Target, Halobacterial output domain-containing protein from Halobacteriales: MGGETLRRAGIRLEEASETVENGLISKRLARLADQCRSLADRDPDADQLARLETTIRSASRRLDGDVAVTVRRAGQDVVVYRDQRE

Starting binder, a 91-residue minibinder: DEFSELRERFLALFREMMELLEEFIRRSSGKDREEAEEVYDFVRDFFFDIKFAEDEEELRELRREFRSILKSSKSQFTEPIQKFIEELLSL

Structure prediction before any mutation:
Amino acid sequence: MGGETLRRAGIRLEEASETVENGLISKRLARLADQCRSLADRDPDADQLARLETTIRSASRRLDGDVAVTVRRAGQDVVVYRDQRE
Amino acid sequence: DEFSELRERFLALFREMMELLEEFIRRSSGKDREEAEEVYDFVRDFFFDIKFAEDEEELRELRREFRSILKSSKSQFTEPIQKFIEELLSL
Repeated sequence: MGGETLRRAGIRLEEASETVENGLISKRLARLADQCRSLADRDPDADQLARLETTIRSASRRLDGDVAVTVRRAGQDVVVYRDQRE
Repeated sequence: DEFSELRERFLALFREMMELLEEFIRRSSGKDREEAEEVYDFVRDFFFDIKFAEDEEELRELRREFRSILKSSKSQFTEPIQKFIEELLSL
């Protein structure tokens, strides 16, 4: 199902938020996780998805190592979701 | 209408915060600059959430959340950034 892909992105972002020590970045990731979960049961438009992708990418630039990979994979999940809806 | 006016006021406020942060970043280096860039990204996240908000309740919740997170995160930053965050919160 389409929503499952966004929920997977949310799970990755939540895990990353729990790993990151920087409090502000951790809260940004937790907010993104909530946004993915909230949108998973709706029909988000292209602008909402593009914003989500951009914000996830922005957050990943502040990260290194395995946690950055996890966040980038969440961004890829959003792209896959958008492509499945096209 | 009241929703559109409130959203425009919030967008103007967050745009002003982003402009202040950009100026600070331009004259900053090292850790202070990196921390200011983190705050900038955080403010920008909320600017976009406000732009796509659908009603007044969502706008007020976003502003409340922004202030709450920024206040609780302030102590992690260097003193210059803490002072700058207090300036942003005073807007």

All structures and binding outcomes here are model predictions, not measurements.

## Variant 1

The binder takes four edits: D to Y at position 41, E to W at position 65, Q to N at position 76 and F to W at position 77. It ranks far below the starting design, which remains the reference.

In the reference, D41 on helix 2 forms salt bridges with target R28 and R62, and E65 on helix 3 forms one with R31. Q76 hydrogen-bonds to target N22 and the G23 and L24 backbone, while loop residue F77 rests against L24. The variant cannot be placed reliably. Trading two acids for aromatics beside arginines is a plausible cause, though no edit is isolated.

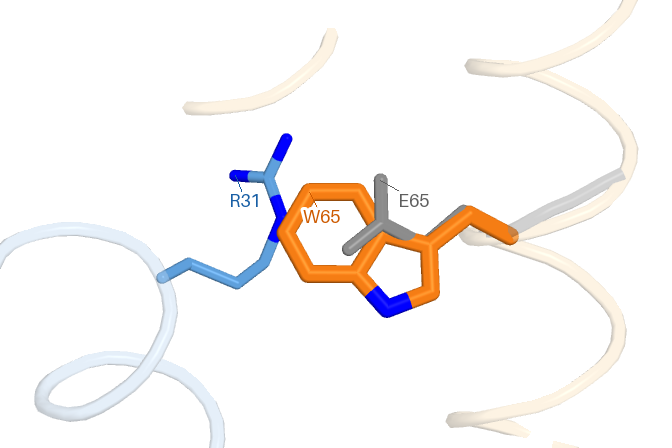
E to W at position 65 near target R31, with the variant laid onto the reference pose, the old side chain gray, the new one orange and the target blue. These views use one predicted model apiece and draw its polar contacts as dashes; the description keeps to bonds found in a majority of the models.

## Variant 2

The edits are V to T at position 39, F to L at position 48, L to G at position 62 and E to N at position 65. The variant underperforms heavily in silico.

On helix 2, T39 grazes target L24 as valine did, but L48 loses the phenylalanine's contact with target R51. On helix 3, G62 and N65 both let go of target R31. Lost packing and charge pairing probably contribute, and glycine may also weaken the helix.

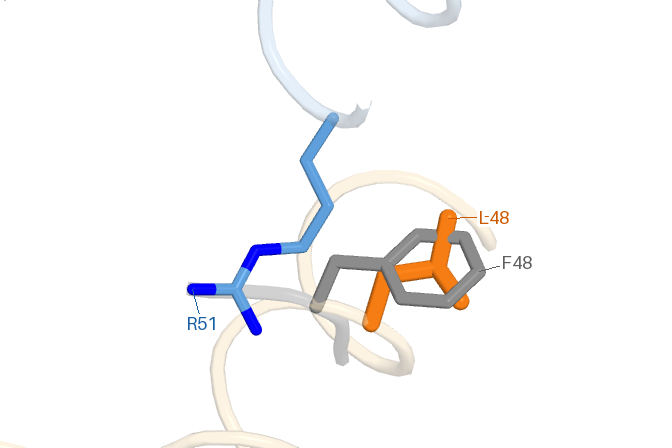
F to L at position 48, with target R51.

## Variant 3

D to E at position 41 leaves the ranking about level, and the reference stays.

The longer acid hydrogen-bonds to target N22 instead of pairing with R28 and R62. Binder E38 loses its own bond to N22, and S73 leaves target L24. The contacts do not explain why these losses cost so little.

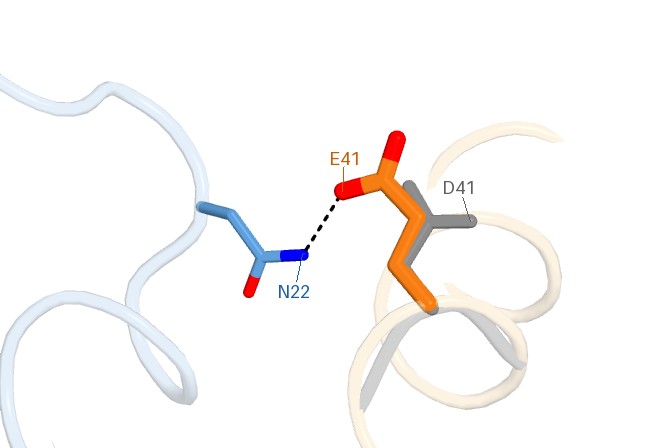
D to E at position 41 with target N22, the old binder laid onto the new pose.

## Variant 4

With E to I at position 65, the design ranks lower.

Glutamate both lies against target R31 and pairs with its charge, whereas isoleucine only brushes it. This single edit suggests that the position needs reach and negative charge, which a short, branched hydrophobic side chain cannot supply.

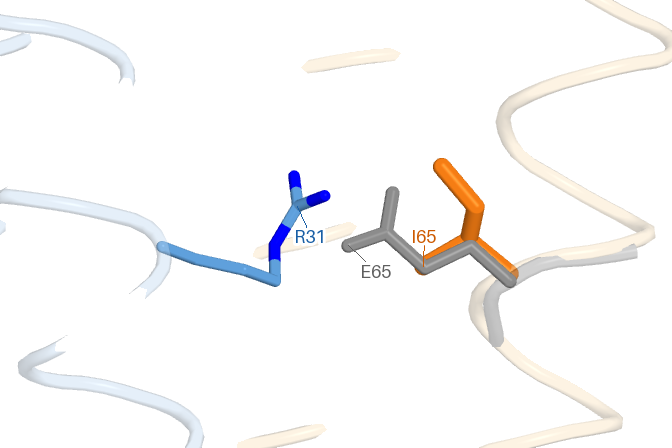
E to I at position 65, with target R31.

## Variant 5

K to G at position 51 outperforms the reference in silico and is carried forward.

Neither residue at this helix 2 position keeps contact with the target, but neighbouring binder F52 gains packing against target Q48. The benefit seems indirect: glycine may let F52 settle differently, or removing a positive charge may suit this arginine-rich surface.

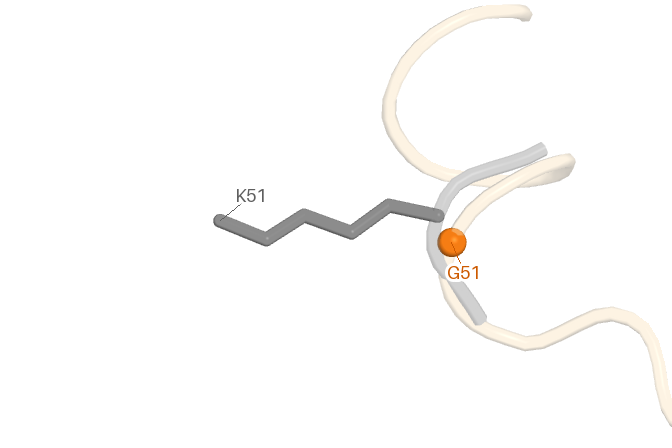
K to G at position 51, with no target residue close enough to draw.

## Variant 6

This variant combines E to D at position 37, F to Y at position 46, E to I at position 65 and S to Q at position 73. It ranks much lower.

On helix 2, D37 replaces a salt bridge to target R62 with a backbone hydrogen bond, and Y46 adds a hydrogen bond to its packing against R31. On helix 3, Q73 touches target G23 as well as L24, but I65 is out of contact. The added contacts evidently do not compensate. I65 was already unfavorable alone, though the others may share the cost.

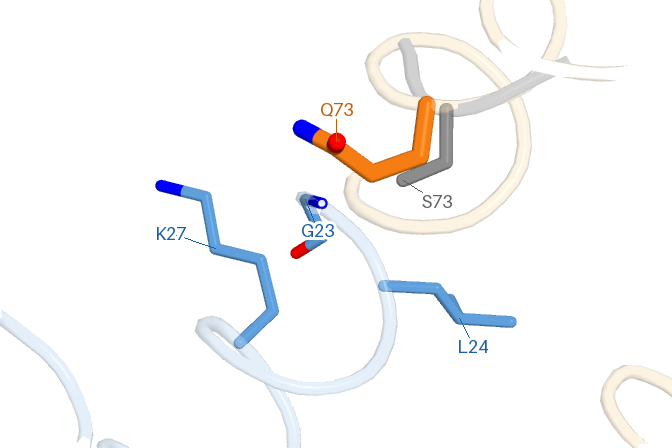
S to Q at position 73, with target G23, L24 and K27.

## Variant 7

F to G at position 48 sends the design far down the ranking.

The contact with target R51 disappears and the binder adopts a different pose. An aromatic ring offers arginine a broad face to lie against, so F48 probably anchors this end of helix 2. Leucine also failed to hold that contact in variant 2.

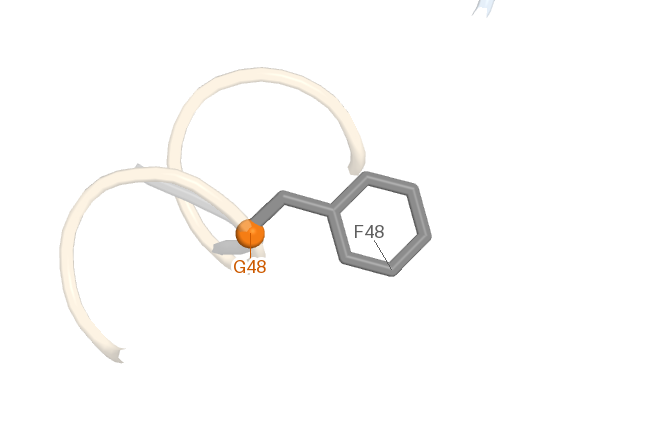
F to G at position 48, the old binder laid onto the new pose.

## Variant 8

Helix 2 receives F to I at position 42, R to Q at position 44, D to L at position 45 and F to Y at position 46. The result underperforms by a wide margin in silico.

In the reference, F42 lies against target L24 and R28, R44 hydrogen-bonds to S58, D45 pairs with R28 and F46 meets R31. The variant has no dependable binding geometry. Changing both a ring and an acid around R28 may be responsible.

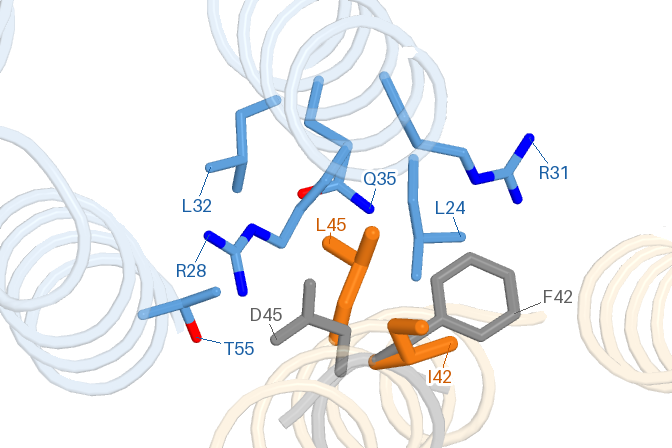
D to L at position 45 and F to I at position 42, with target residues including L24, R28 and R31.

## Variant 9

E to T at position 34 ranks about the same and is not kept.

This helix 2 glutamate only skims target R62, and threonine makes no lasting contact. Binder Q76 also loses its bond to the target L24 backbone. Both interactions appear peripheral.

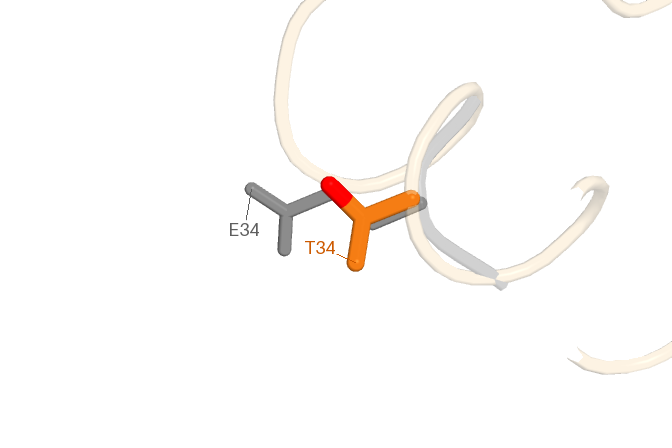
E to T at position 34, with no target residue close enough to draw.

## Variant 10

The edits are D to E at position 41, R to Q at position 44, F to I at position 46 and S to V at position 73. The variant ranks higher, and all four enter the reference.

This time E41 keeps the salt bridges to target R28 and R62. V73 covers target G23 as well as L24, and binder E38 gains packing against R62. Meanwhile, positions 41 and 44 lose their hydrogen bonds to target S58, I46 only grazes R31, and binder Q76 releases N22 and the L24 backbone.

Valine plausibly suits the nonpolar patch, and removing binder R44 may ease charge repulsion. No edit can be credited individually, and E41 alone was neutral earlier.

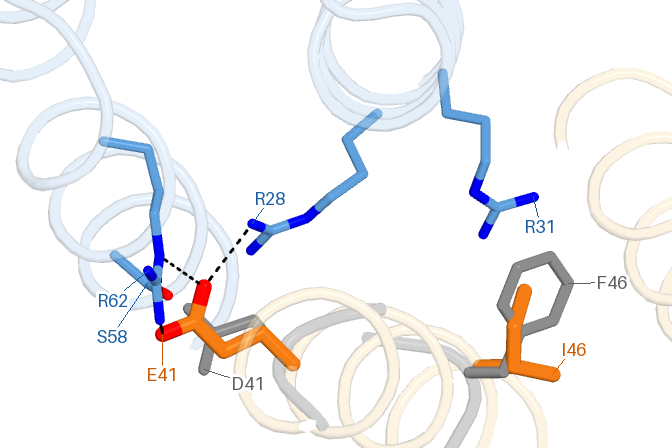
D to E at position 41 and F to I at position 46, with target R28, R31, S58 and R62.

## Variant 11

With L to V at position 59, the design underperforms sharply in silico.

Neither side chain at this helix 3 position engages the target, yet the pose shifts. Binder E37 and E38 lose target R62, while E38 and E41 regroup around N22. Valine is smaller and less suited to helices, so it may disturb the binder's own packing.

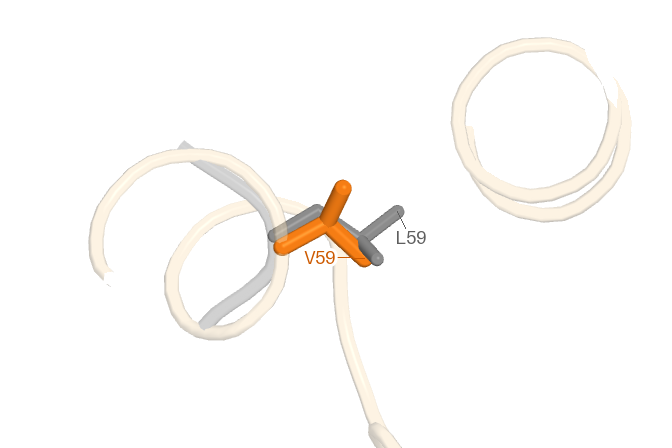
L to V at position 59, the old binder laid onto the new pose.

## Variant 12

E to N at position 37 makes no clear difference to the ranking, so the reference is unchanged.

The salt bridge to target R62 dwindles to a faint contact. It seems dispensable, perhaps because binder E41 also pairs with that arginine.

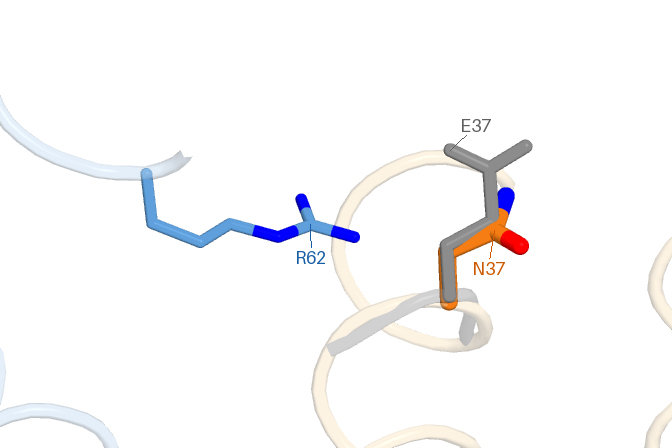
E to N at position 37, with target R62.

## Variant 13

Here the edits are E to D at position 41, F to A at position 42, D to E at position 49 and Q to N at position 76. The variant ranks far lower.

D41 keeps its salt bridges, and E49 on helix 2 preserves the salt bridge to target R31 and the hydrogen bond to Q35. A42 still touches target L24 and R28, but offers much less surface than a ring. The shorter N76 loses the target G23 backbone, and binder E38 no longer lies against R62. Thinner packing may explain the drop despite the retained charge pairs.

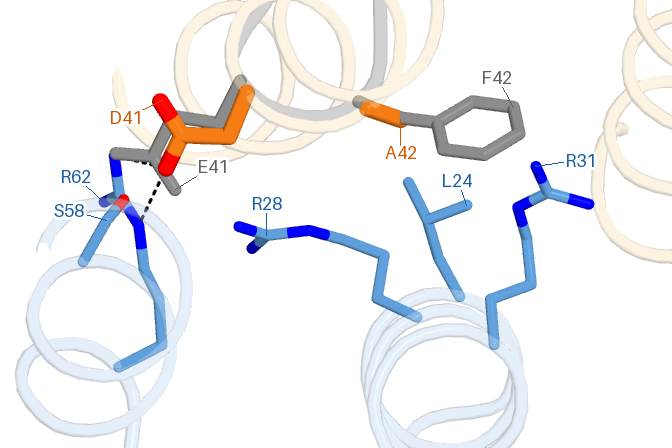
E to D at position 41 and F to A at position 42, with target residues including L24, R28 and R62.

## Variant 14

The binder carries D to G at position 45, L to F at position 62, I to A at position 69 and F to H at position 77. It falls well short of the reference in silico, ranking far lower.

No trustworthy pose emerges. The edits remove an acid paired with target R28, enlarge a residue that skimmed R31, shrink the helix 3 side chain lying against K27 and R31, and put a more polar ring where F77 met L24. Their effects cannot be separated.

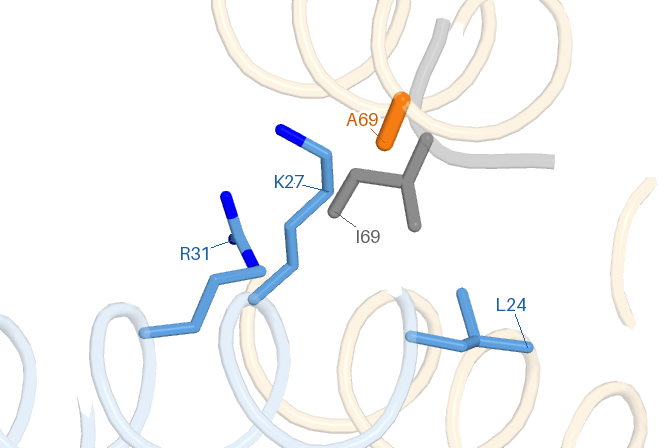
I to A at position 69, with target L24, K27 and R31.

## Variant 15

F to S at position 52 ranks lower than the reference.

The helix 2 ring lay against target D47, Q48 and R51, and serine holds none of them. The pose shifts as in variant 11, with binder E37 and E38 leaving target R62. This ring probably helps set the orientation of the whole helix.

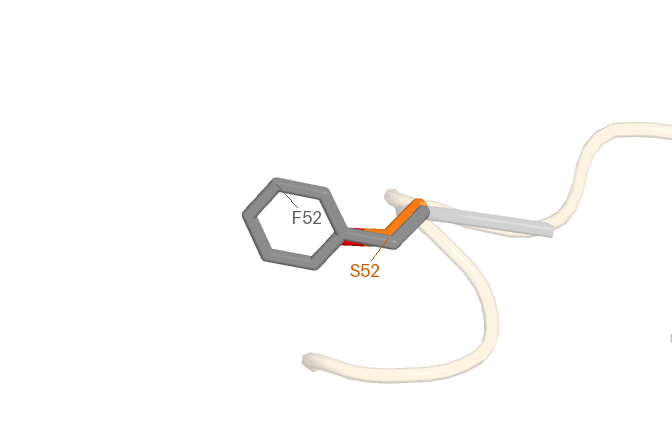
F to S at position 52, the old binder laid onto the new pose.

## Variant 16

The edits are E to M at position 38, D to W at position 49, I to Q at position 69 and V to G at position 73. Together they underperform badly in silico.

The model finds no convincing placement. In the reference, E38 meets target N22 and R62, D49 holds R31 and Q35, and I69 and V73 supply hydrophobic packing along helix 3. Removing two acids and two nonpolar side chains together probably strips away too much.

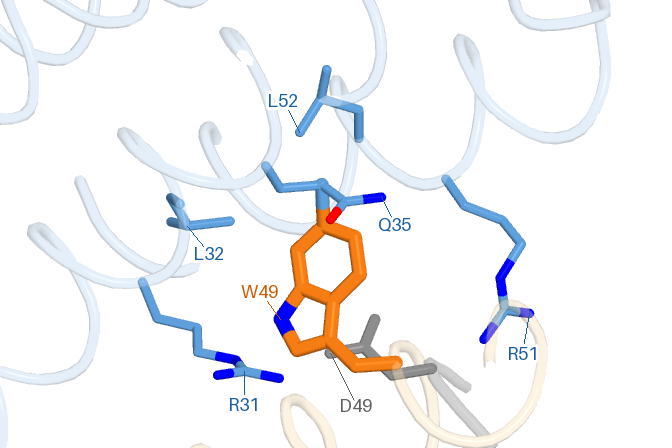
D to W at position 49, with target residues including R31, Q35 and R51.

## What this target wants

The best design is variant 10, which includes G51 from variant 5. It ranks far above the start and has a confidently predicted interface.

Final sequence: DEFSELRERFLALFREMMELLEEFIRRSSGKDREEAEEVYEFVQDIFFDIGFAEDEEELRELRREFRSILKSVKSQFTEPIQKFIEELLSL

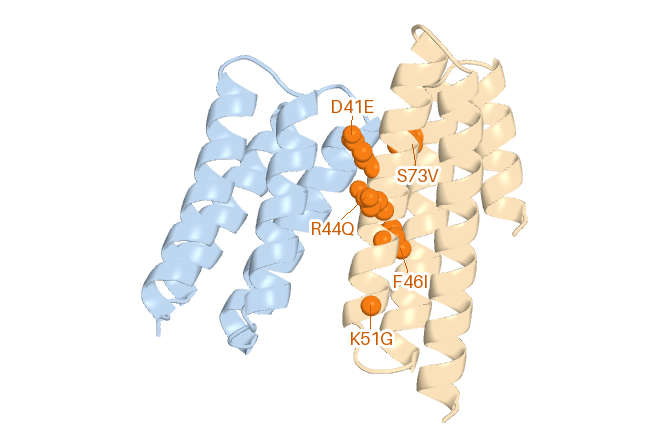
The final complex, with the target pale blue, the binder pale orange and side chains that differ from the start as orange spheres.

The predictions favor acids facing the target's arginines. Binder E65 against R31 has the most direct support. E41 pairs with R28 and R62, D45 with R28, D49 with R31, and loop residue E54 with R42, though the need for each is not established. The acids at binder positions 34 and 37 appear replaceable.

They also favor large aromatics at binder positions 48 and 52, against target R51 and its surroundings. With weaker evidence, they favor nonpolar bulk at binder positions 42, 69, 73 and 77, over target G23, L24, K27 and the stems of R28 and R31. Binder E38 and Q76 add hydrogen bonds to target N22 and the G23 backbone.

Away from direct contact, the model prefers glycine to lysine at binder position 51 and leucine to valine at 59. For predicted binding, avoid shrinking the aromatic anchors, removing the charge at position 65, or replacing several central contacts at once.